The starting design is a 91-residue minibinder that rests its first and fourth helices against a GAF domain-containing protein from Bacillaceae.

Target sequence: MTLSVEQKITDLLIEIRLQLEVDFVGLAMAAENADGEVVIKWKYVSNNRNNRYQKIVLQVGKGIAGIVWKTARPYVIEDAKKDIQETKDFPLTITEQLVSMAAIPLLNGHEVQAVLLGGFRKKKKLNQEFIDQLISLCTEINPLLLEVRG

Starting binder: SMMELVIDIAWGEVYPEEVESSLYEKRDEVEEKAGDDPDPREELEKLDEKIEEGLELYNPEKPEENFDPLADIYFAAMQVEGAIEEVEANQ

Modelled complex:
């Protein structure tokens, strides 16, 4: 039996988590709310402590995924405890107890198709090498995004 | 806001003896904004339940164990605020 696209995505998140030794990985994608507006939701995760991530609905520009979606650039928080003015609006930090995290855009041309987050539940140094590895490992996800229907 | 207060509590920025009073003070501010509209008031009842449950579980000696009950308060407050915004948008 061949793996579904959803299972292939989930397996890649596990691989990323294990290779980078992060505590949590999440992939956010666009969805549509009841009013037909585009929102951002965490669609796939690895090593979540609970299912509260499913309740997170972000507008573009809101939360770590919404900020990355808006800017199309990586966003890094090395210590959520010291950046409370920023992280107070990042619900994933409280739901998964993330202290250090990095989120990157997955692009199709110039358009953001998804946001990948890797995070740690303790303070970690997140240098450019870590960001580059995260970007490199997520490239296999991009073609699978085209196969996922909503 | 309630969500901001909850984050401050989770990271130890609120004195333990002030946590209960702070939560109920913010809850009262949220109730004032909700007014008499039935949808926000329904969500407010759920928020009250999560505050009571969270305070029973809150332990300042084990801060990492407070994240789950505080997250429940956080999301309940979000639902009240969302309901308030929906009522205001229809006016």
């Amino acid at each position: 039996m061949t793996l579904s696209v959803e299972q292939k995505i989930t397996d890649l998140l596990i691989e990323i988590r294990l290779q980078l030794e992060v505590d949590f990985v999440g992939l956010a994608m666009a969805a549509e709310n009841a009013d037909g507006e585009v929102v951002i939701k965490w669609k796939y995760v690895s090593n979540n402590r609970n299912n509260r991530y499913q309740k997170i609905v972000l507008q573009v520009g809101k939360g770590i995924a919404g900020i990355v979606w808006k800017t199309a650039r990586p966003y890094v928080i090395e210590d959520a405890k010291k950046d409370i003015q920023e992280t107070k609006d990042f619900p994933l930090t409280i739901t998964e107890q993330l202290v250090s995290m990095a989120a990157i855009p997955l692009l199709n041309g110039h358009e953001v198709q998804a946001v990948l987050l890797g995070g740690f539940r303790k303070k970690k140094k997140l240098n450019q090498e870590f960001i580059d590895q995260l970007i490199s490992l997520c490239t296999e996800i991009n073609p699978l995004l085209l196969e996922v229907r909503g | 806001s309630m969500m901001e207060l909850v984050i401050d509590i989770a990271w130890g920025e609120v004195y333990p003896e002030e946590v209960e009073s702070s939560l109920y003070e913010k809850r009262d501010e949220v109730e004032e904004k909700a007014g008499d509209d039935p949808d926000p008031r329904e969500e407010l009842e759920k928020l009250d339940e999560k505050i009571e449950e969270g305070l029973e579980l809150y332990n300042p000696e084990k801060p990492e164990e407070n994240f789950d009950p505080l997250a429940d308060i956080y999301f309940a407050a979000m639902q009240v605020e969302g309901a308030i915004e929906e009522v205001e948008a229809n006016q």

On binder helix 1, Glu4, Ile7 and Trp11 lie against a patch that includes the target's Lys81, Ile84 and Lys88. On helix 4, Phe67, Ala71, Tyr74 and Phe75 cover the surface around the target's Pro91, Ile94 and Thr95, while the binder's Asp68 and Asp72 form salt bridges with target Arg52.

Nothing here is measured in a laboratory: every structure and outcome is a computed prediction. Each mutant is compared with the parent sequence, meaning the best design so far, and its edits are kept only if it comes out ahead.

## Mutant 1: positions 10 and 68

Binder Ala10 grazes target Ile94, and binder Asp68 holds target Arg52 through packing, a salt bridge and a backbone hydrogen bond. What happens on changing alanine 10 to serine and aspartate 68 to glutamate?

Result: The pair is predicted to be deleterious, and the binder has no reliable placement. The longer glutamate may misalign the salt bridge, or serine may suit a nonpolar neighbour poorly, but the effects cannot be separated.

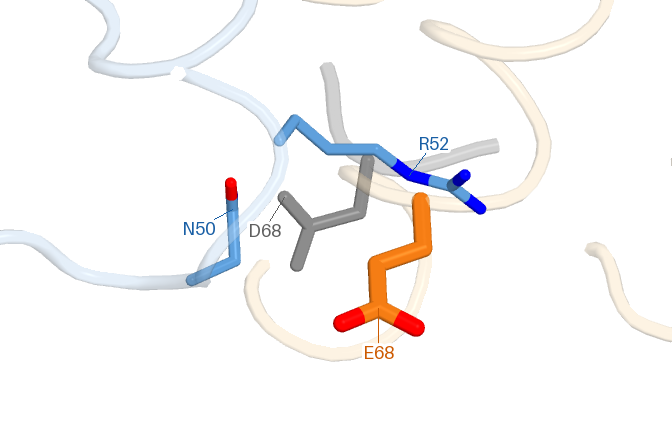
Aspartate 68 to glutamate, with the old side chain in gray, the new one in orange, and target Asn50 and Arg52 in blue. These views use one predicted model apiece and draw its polar contacts as dashes; the text follows the consensus of the predictions, so the two can differ.

## Mutant 2: position 10

Binder Ala10 only just reaches target Ile94. What does a much larger side chain do, in the edit alanine 10 to phenylalanine?

Result: Predicted binding is weaker, and the arrangement of the complex becomes uncertain. A light contact need not mean spare room, and the ring may not fit.

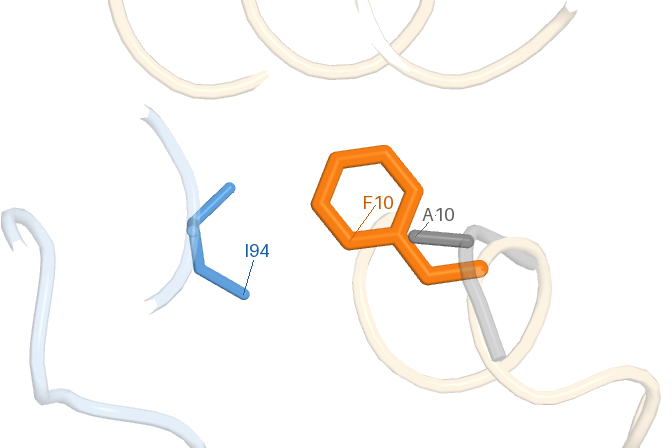
Alanine 10 to phenylalanine, beside target Ile94.

## Mutant 3: position 74

Binder Tyr74 lies against target Pro91 and Ile94 and hydrogen-bonds to the backbone of target Lys88. How does tyrosine 74 to leucine fare?

Result: It comes out behind in the prediction, without a dependable binding mode. Leucine is hydrophobic but has neither the hydroxyl nor the flat ring, and either loss could matter.

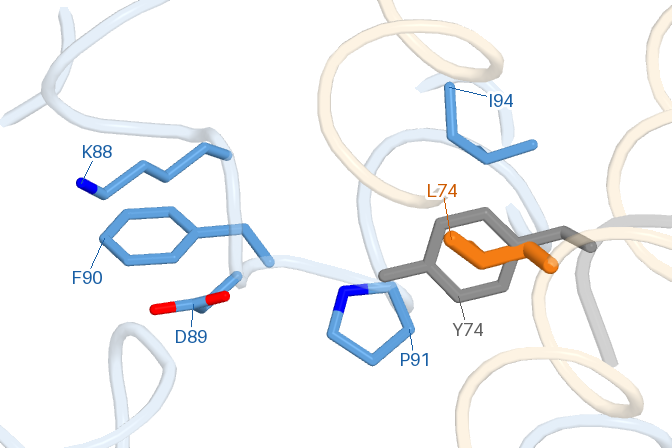
Tyrosine 74 to leucine, with target Lys88, Pro91 and Ile94.

## Mutant 4: position 70

Binder Leu70 makes only glancing contact with target Ile94. What follows from changing leucine 70 to glutamate?

Result: The edit is predicted to impair binding, and no clear docking emerges. A charge may be costly beside this nonpolar residue, or the leucine may help support the binder's own fold.

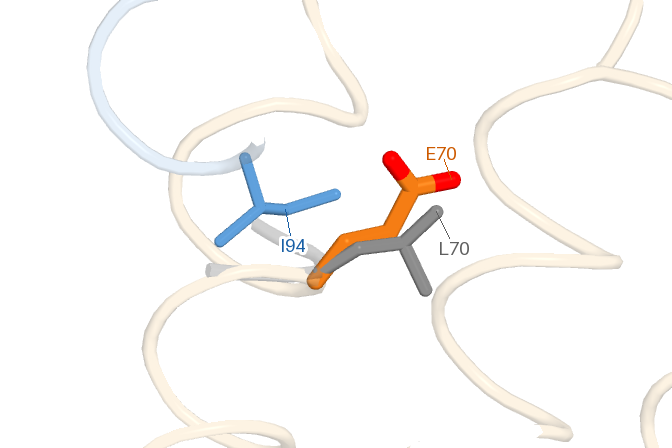
Leucine 70 to glutamate, near target Ile94.

## Mutant 5: position 75

Binder Phe75 spreads across the target's Arg52, Lys55, Ile56, Pro91 and Thr95. What is the effect of phenylalanine 75 to leucine?

Result: Predicted binding is much stronger, and this mutant becomes the parent sequence. Leu75 still meets target Arg52, Lys55 and Thr95 but gives up Ile56 and Pro91. Elsewhere, binder Glu86 comes near the like-charged target Asp35. These contacts do not explain the gain, though a smaller hydrophobic side chain may let the helix seat more comfortably.

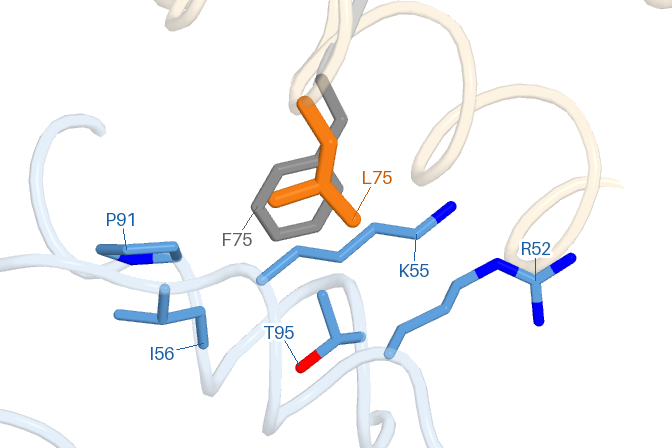
Phenylalanine 75 to leucine, among target Arg52, Lys55, Ile56, Pro91 and Thr95.

## Mutant 6: position 72

Binder Asp72 pairs its negative charge with target Arg52. How does the complex respond to aspartate 72 to leucine?

Result: The edit is predicted to be strongly deleterious, leaving the binder's position unresolved. Leucine cannot form a salt bridge, which suggests that this charge pair is an important anchor.

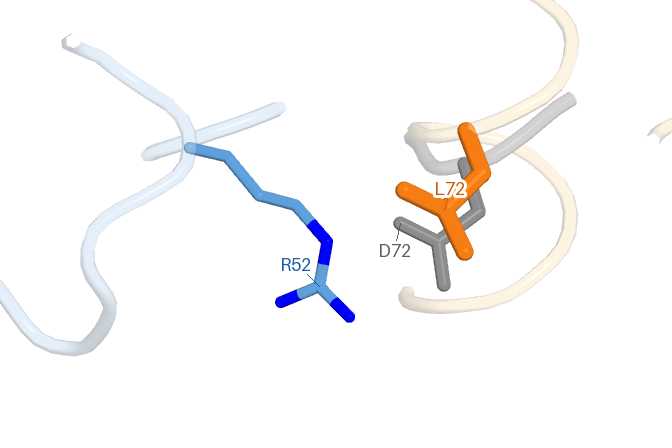
Aspartate 72 to leucine, beside target Arg52.

## Mutant 7: positions 71 and 75

Binder Ala71 sits against target Ile94 and Thr95, and binder Leu75 against target Arg52, Lys55 and Thr95. What comes of alanine 71 to arginine together with leucine 75 to arginine?

Result: The mutant comes out far behind in the prediction, with no trustworthy placement. Crowding at position 71 and repulsion from target Arg52 and Lys55 are both plausible, but neither edit is tested alone.

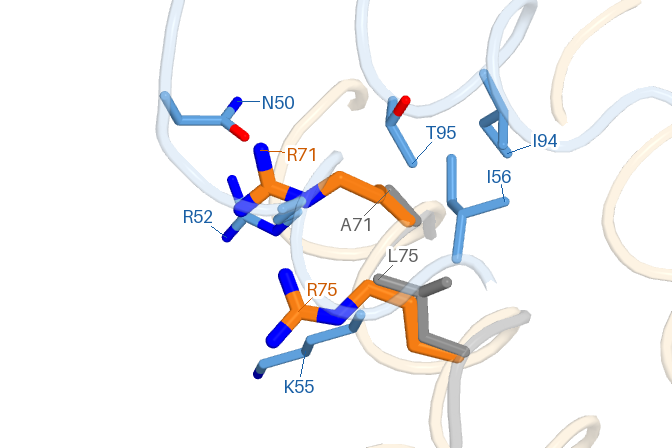
Alanine 71 to arginine and leucine 75 to arginine, overlaid on the parent's pose, with target Arg52, Lys55, Ile94 and Thr95.

## Mutant 8: position 3

Binder Met3 just brushes target Lys88. What would you expect from methionine 3 to aspartate?

Result: Predicted binding is weaker. Although an acid could in principle pair with that lysine, Asp3 ends up near target Asp89, and the like charges probably repel.

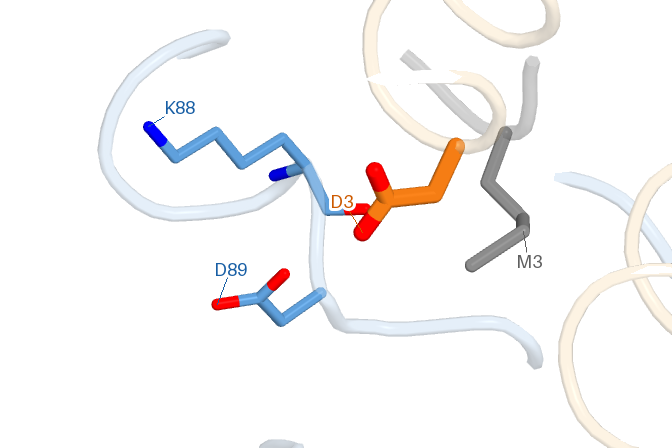
Methionine 3 to aspartate, with target Lys88 and Asp89.

## Mutant 9: position 7

In the parent sequence, binder Ile7 nestles among target Ile84, Lys88 and Ile94. Where does isoleucine 7 to aspartate leave the design?

Result: The edit is predicted to impair binding severely. Asp7 still touches target Lys88 but loses both target isoleucines. A short, charged side chain is probably a poor cover for this hydrophobic patch.

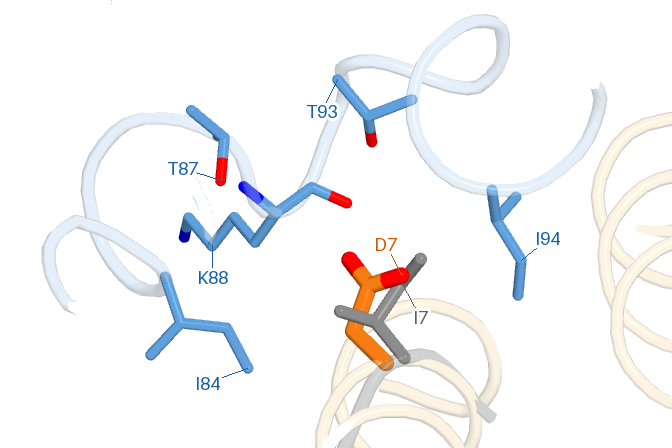
Isoleucine 7 to aspartate, among target Ile84, Lys88 and Ile94.

## Mutant 10: position 68

Binder Asp68 leans on target Arg52 and forms a salt bridge with it. What happens when the side chain is removed by changing aspartate 68 to glycine?

Result: The edit is predicted to be neutral, so Asp68 stays. Gly68 lacks the salt bridge but makes a backbone hydrogen bond to target Arg52, which may compensate.

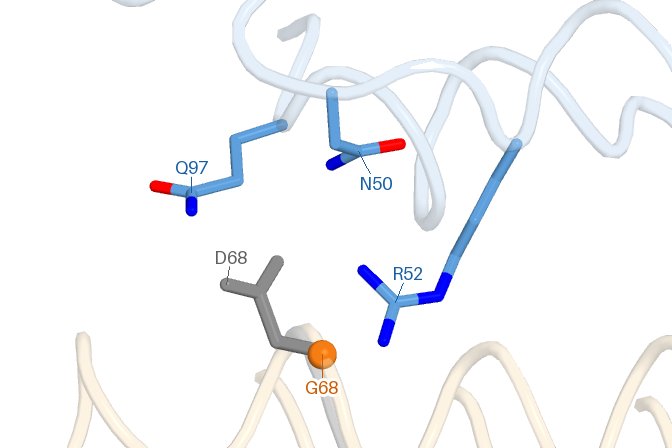
Aspartate 68 to glycine, with target Asn50, Arg52 and Gln97.

## Mutant 11: positions 71 and 72

Binder Ala71 faces target Ile94 and Thr95, while its neighbour Asp72 pairs with target Arg52. How do alanine 71 to methionine and aspartate 72 to tyrosine perform together?

Result: Predicted binding is far weaker, and the model settles on no convincing complex. The added bulk and the missing charge could each be responsible.

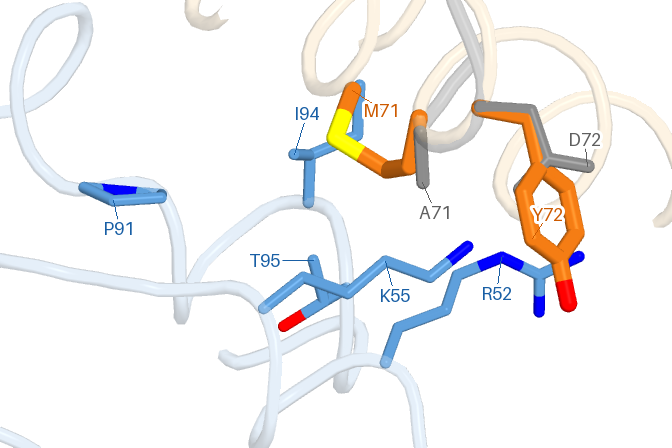
Alanine 71 to methionine and aspartate 72 to tyrosine, overlaid on the parent's pose, with target Arg52, Ile94 and Thr95.

## Mutant 12: position 68

The parent sequence still has Asp68 in a salt bridge with target Arg52. What does aspartate 68 to serine do?

Result: It is predicted to be highly deleterious, and the binder cannot be placed with confidence. Losing the charge is not a sufficient explanation, since glycine loses it too. Glycine may allow a close backbone approach that serine does not, but the contacts leave this open.

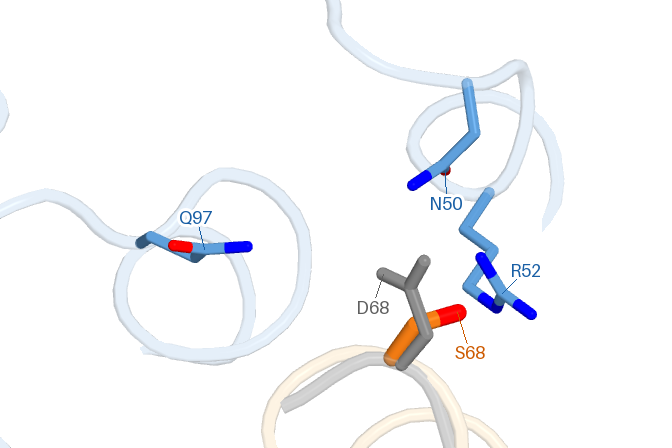
Aspartate 68 to serine, overlaid on the parent's pose, with target Asn50, Arg52 and Gln97.

## Mutant 13: position 71

The small side chain of binder Ala71 meets target Ile94 and Thr95. What is the effect of alanine 71 to leucine alone?

Result: The mutant falls far behind in the prediction. The binder shifts, and Leu71 touches target Arg52 and Thr95, while binder Leu75 leaves those residues and reaches target Pro91. Binder Asp72 gains a salt bridge to target Lys55, and binder Tyr74 a hydrogen bond to the backbone of target Phe90. The extra bulk seems to push helix 4 out of its seat, at a cost the new contacts do not repay.

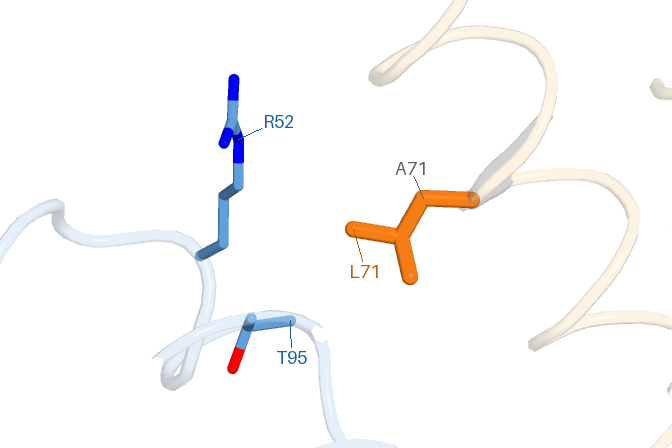
Alanine 71 to leucine, with the parent binder overlaid on the mutant's pose, beside target Arg52 and Thr95.

## Mutant 14: position 7

Binder Ile7 contacts target Ile84, Lys88 and Ile94. What happens when only its branching changes, from isoleucine 7 to leucine?

Result: The edit is predicted to be beneficial and joins the parent sequence. Leu7 keeps the same partners, and binder Tyr74 gains a hydrogen bond to the backbone of target Phe90. A subtle adjustment in fit may be responsible.

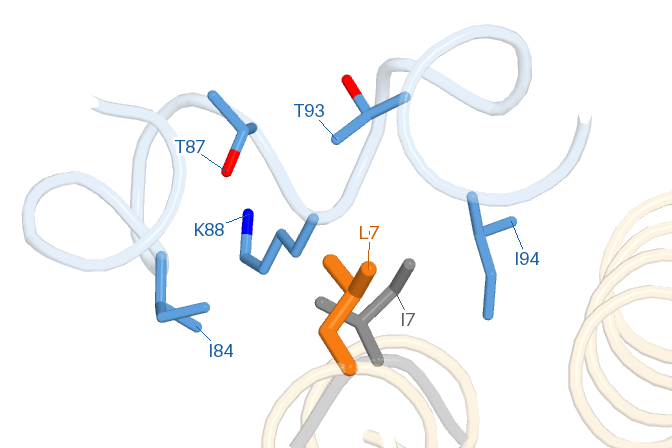
Isoleucine 7 to leucine, among target Ile84, Lys88 and Ile94.

## Mutant 15: positions 8 and 81

Binder Asp8 skims target Ile84, and binder Glu81 has no consistent partner on the target. How do aspartate 8 to methionine and glutamate 81 to arginine fare together?

Result: The pair is predicted to improve binding, and both edits are carried forward. Arg81 forms a salt bridge with target Asp89, while Met8 still only skims target Ile84. Binder Trp11 gains contact with that isoleucine, and binder Phe67 loses target Ile94. The new charge pair is a plausible cause, but neither edit can be credited alone.

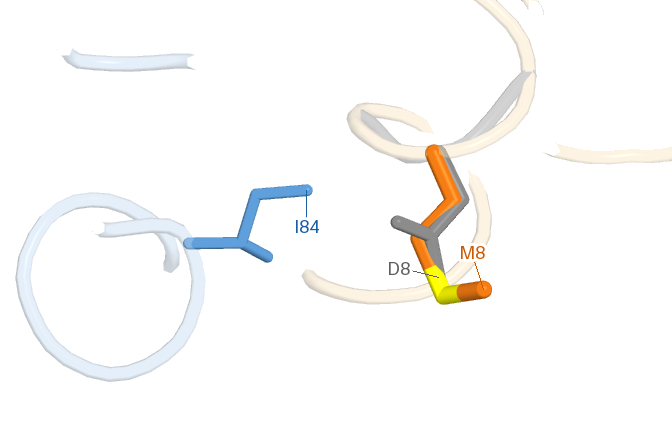
Aspartate 8 to methionine, near target Ile84.

## Mutant 16: position 4

Binder Glu4 rests on target Ile84 and Lys88 and hydrogen-bonds to target Gln85. What follows from glutamate 4 to valine?

Result: Predicted binding is essentially unchanged, and Glu4 stays. Val4 touches only target Lys88, so the lost contacts appear to contribute little on balance.

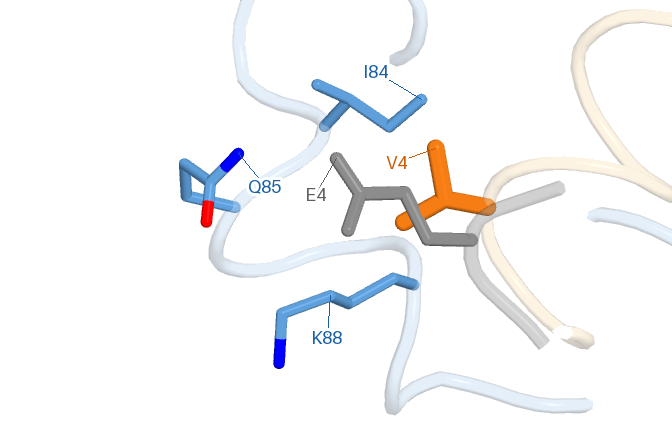
Glutamate 4 to valine, with target Ile84, Gln85 and Lys88.

## Mutant 17: position 7

Binder Leu7 now lies against target Lys88, Thr93 and Ile94. What does returning leucine 7 to isoleucine do in this setting?

Result: The edit is predicted to be neutral, and Leu7 stays. Ile7 touches target Ile84 and Ile94, and binder Phe67 regains target Ile94. Leucine's earlier advantage seems to depend on the surrounding sequence.

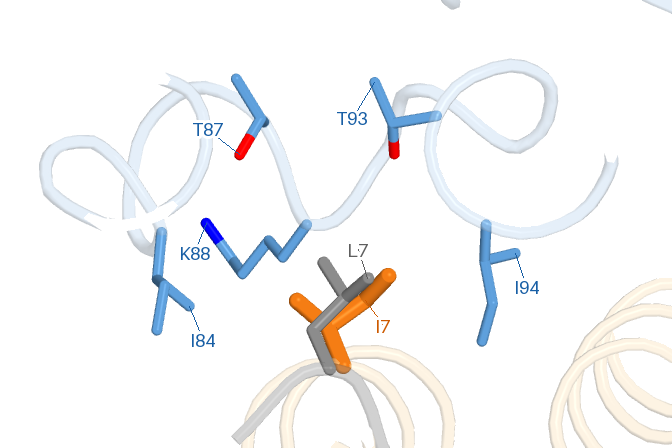
Leucine 7 to isoleucine, among target Ile84, Lys88, Thr93 and Ile94.

## What the predictions favor

The best design overall is mutant 15, which comes out far ahead of the start in the prediction. It combines isoleucine 7 to leucine, aspartate 8 to methionine, phenylalanine 75 to leucine and glutamate 81 to arginine, and its interface is modelled with confidence.

Final binder: SMMELVLMIAWGEVYPEEVESSLYEKRDEVEEKAGDDPDPREELEKLDEKIEEGLELYNPEKPEENFDPLADIYLAAMQVRGAIEEVEANQ

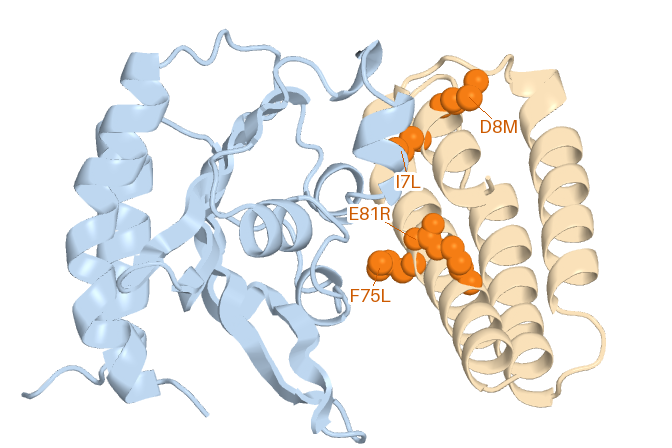
The whole final complex, with the target in pale blue, the binder in pale orange and the side chains that differ from the start as orange spheres.

On binder helix 4, the predictions favor a closely fitted hydrophobic face over target Pro91, Ile94 and Thr95: a small alanine at position 71, a hydrogen-bonding tyrosine at 74, and leucine in preference to phenylalanine at 75. On helix 1, they favor leucine or isoleucine at position 7, while position 4 accepts glutamate or valine. Binder Trp11 also lies in the interface but is untested.

Around this face, the predictions favor complementary charges. Target Arg52 is best met by aspartate at binder position 72, with aspartate or glycine at 68. Binder Arg81 opposite target Asp89 is favored too, though it is tested only alongside binder Met8.

They argue against bulk at binder positions 10 and 71, serine at 68 and loss of the acid at 72. They also disfavor acids at positions 7 and 70, beside the target's hydrophobic patch, and at position 3, near target Asp89.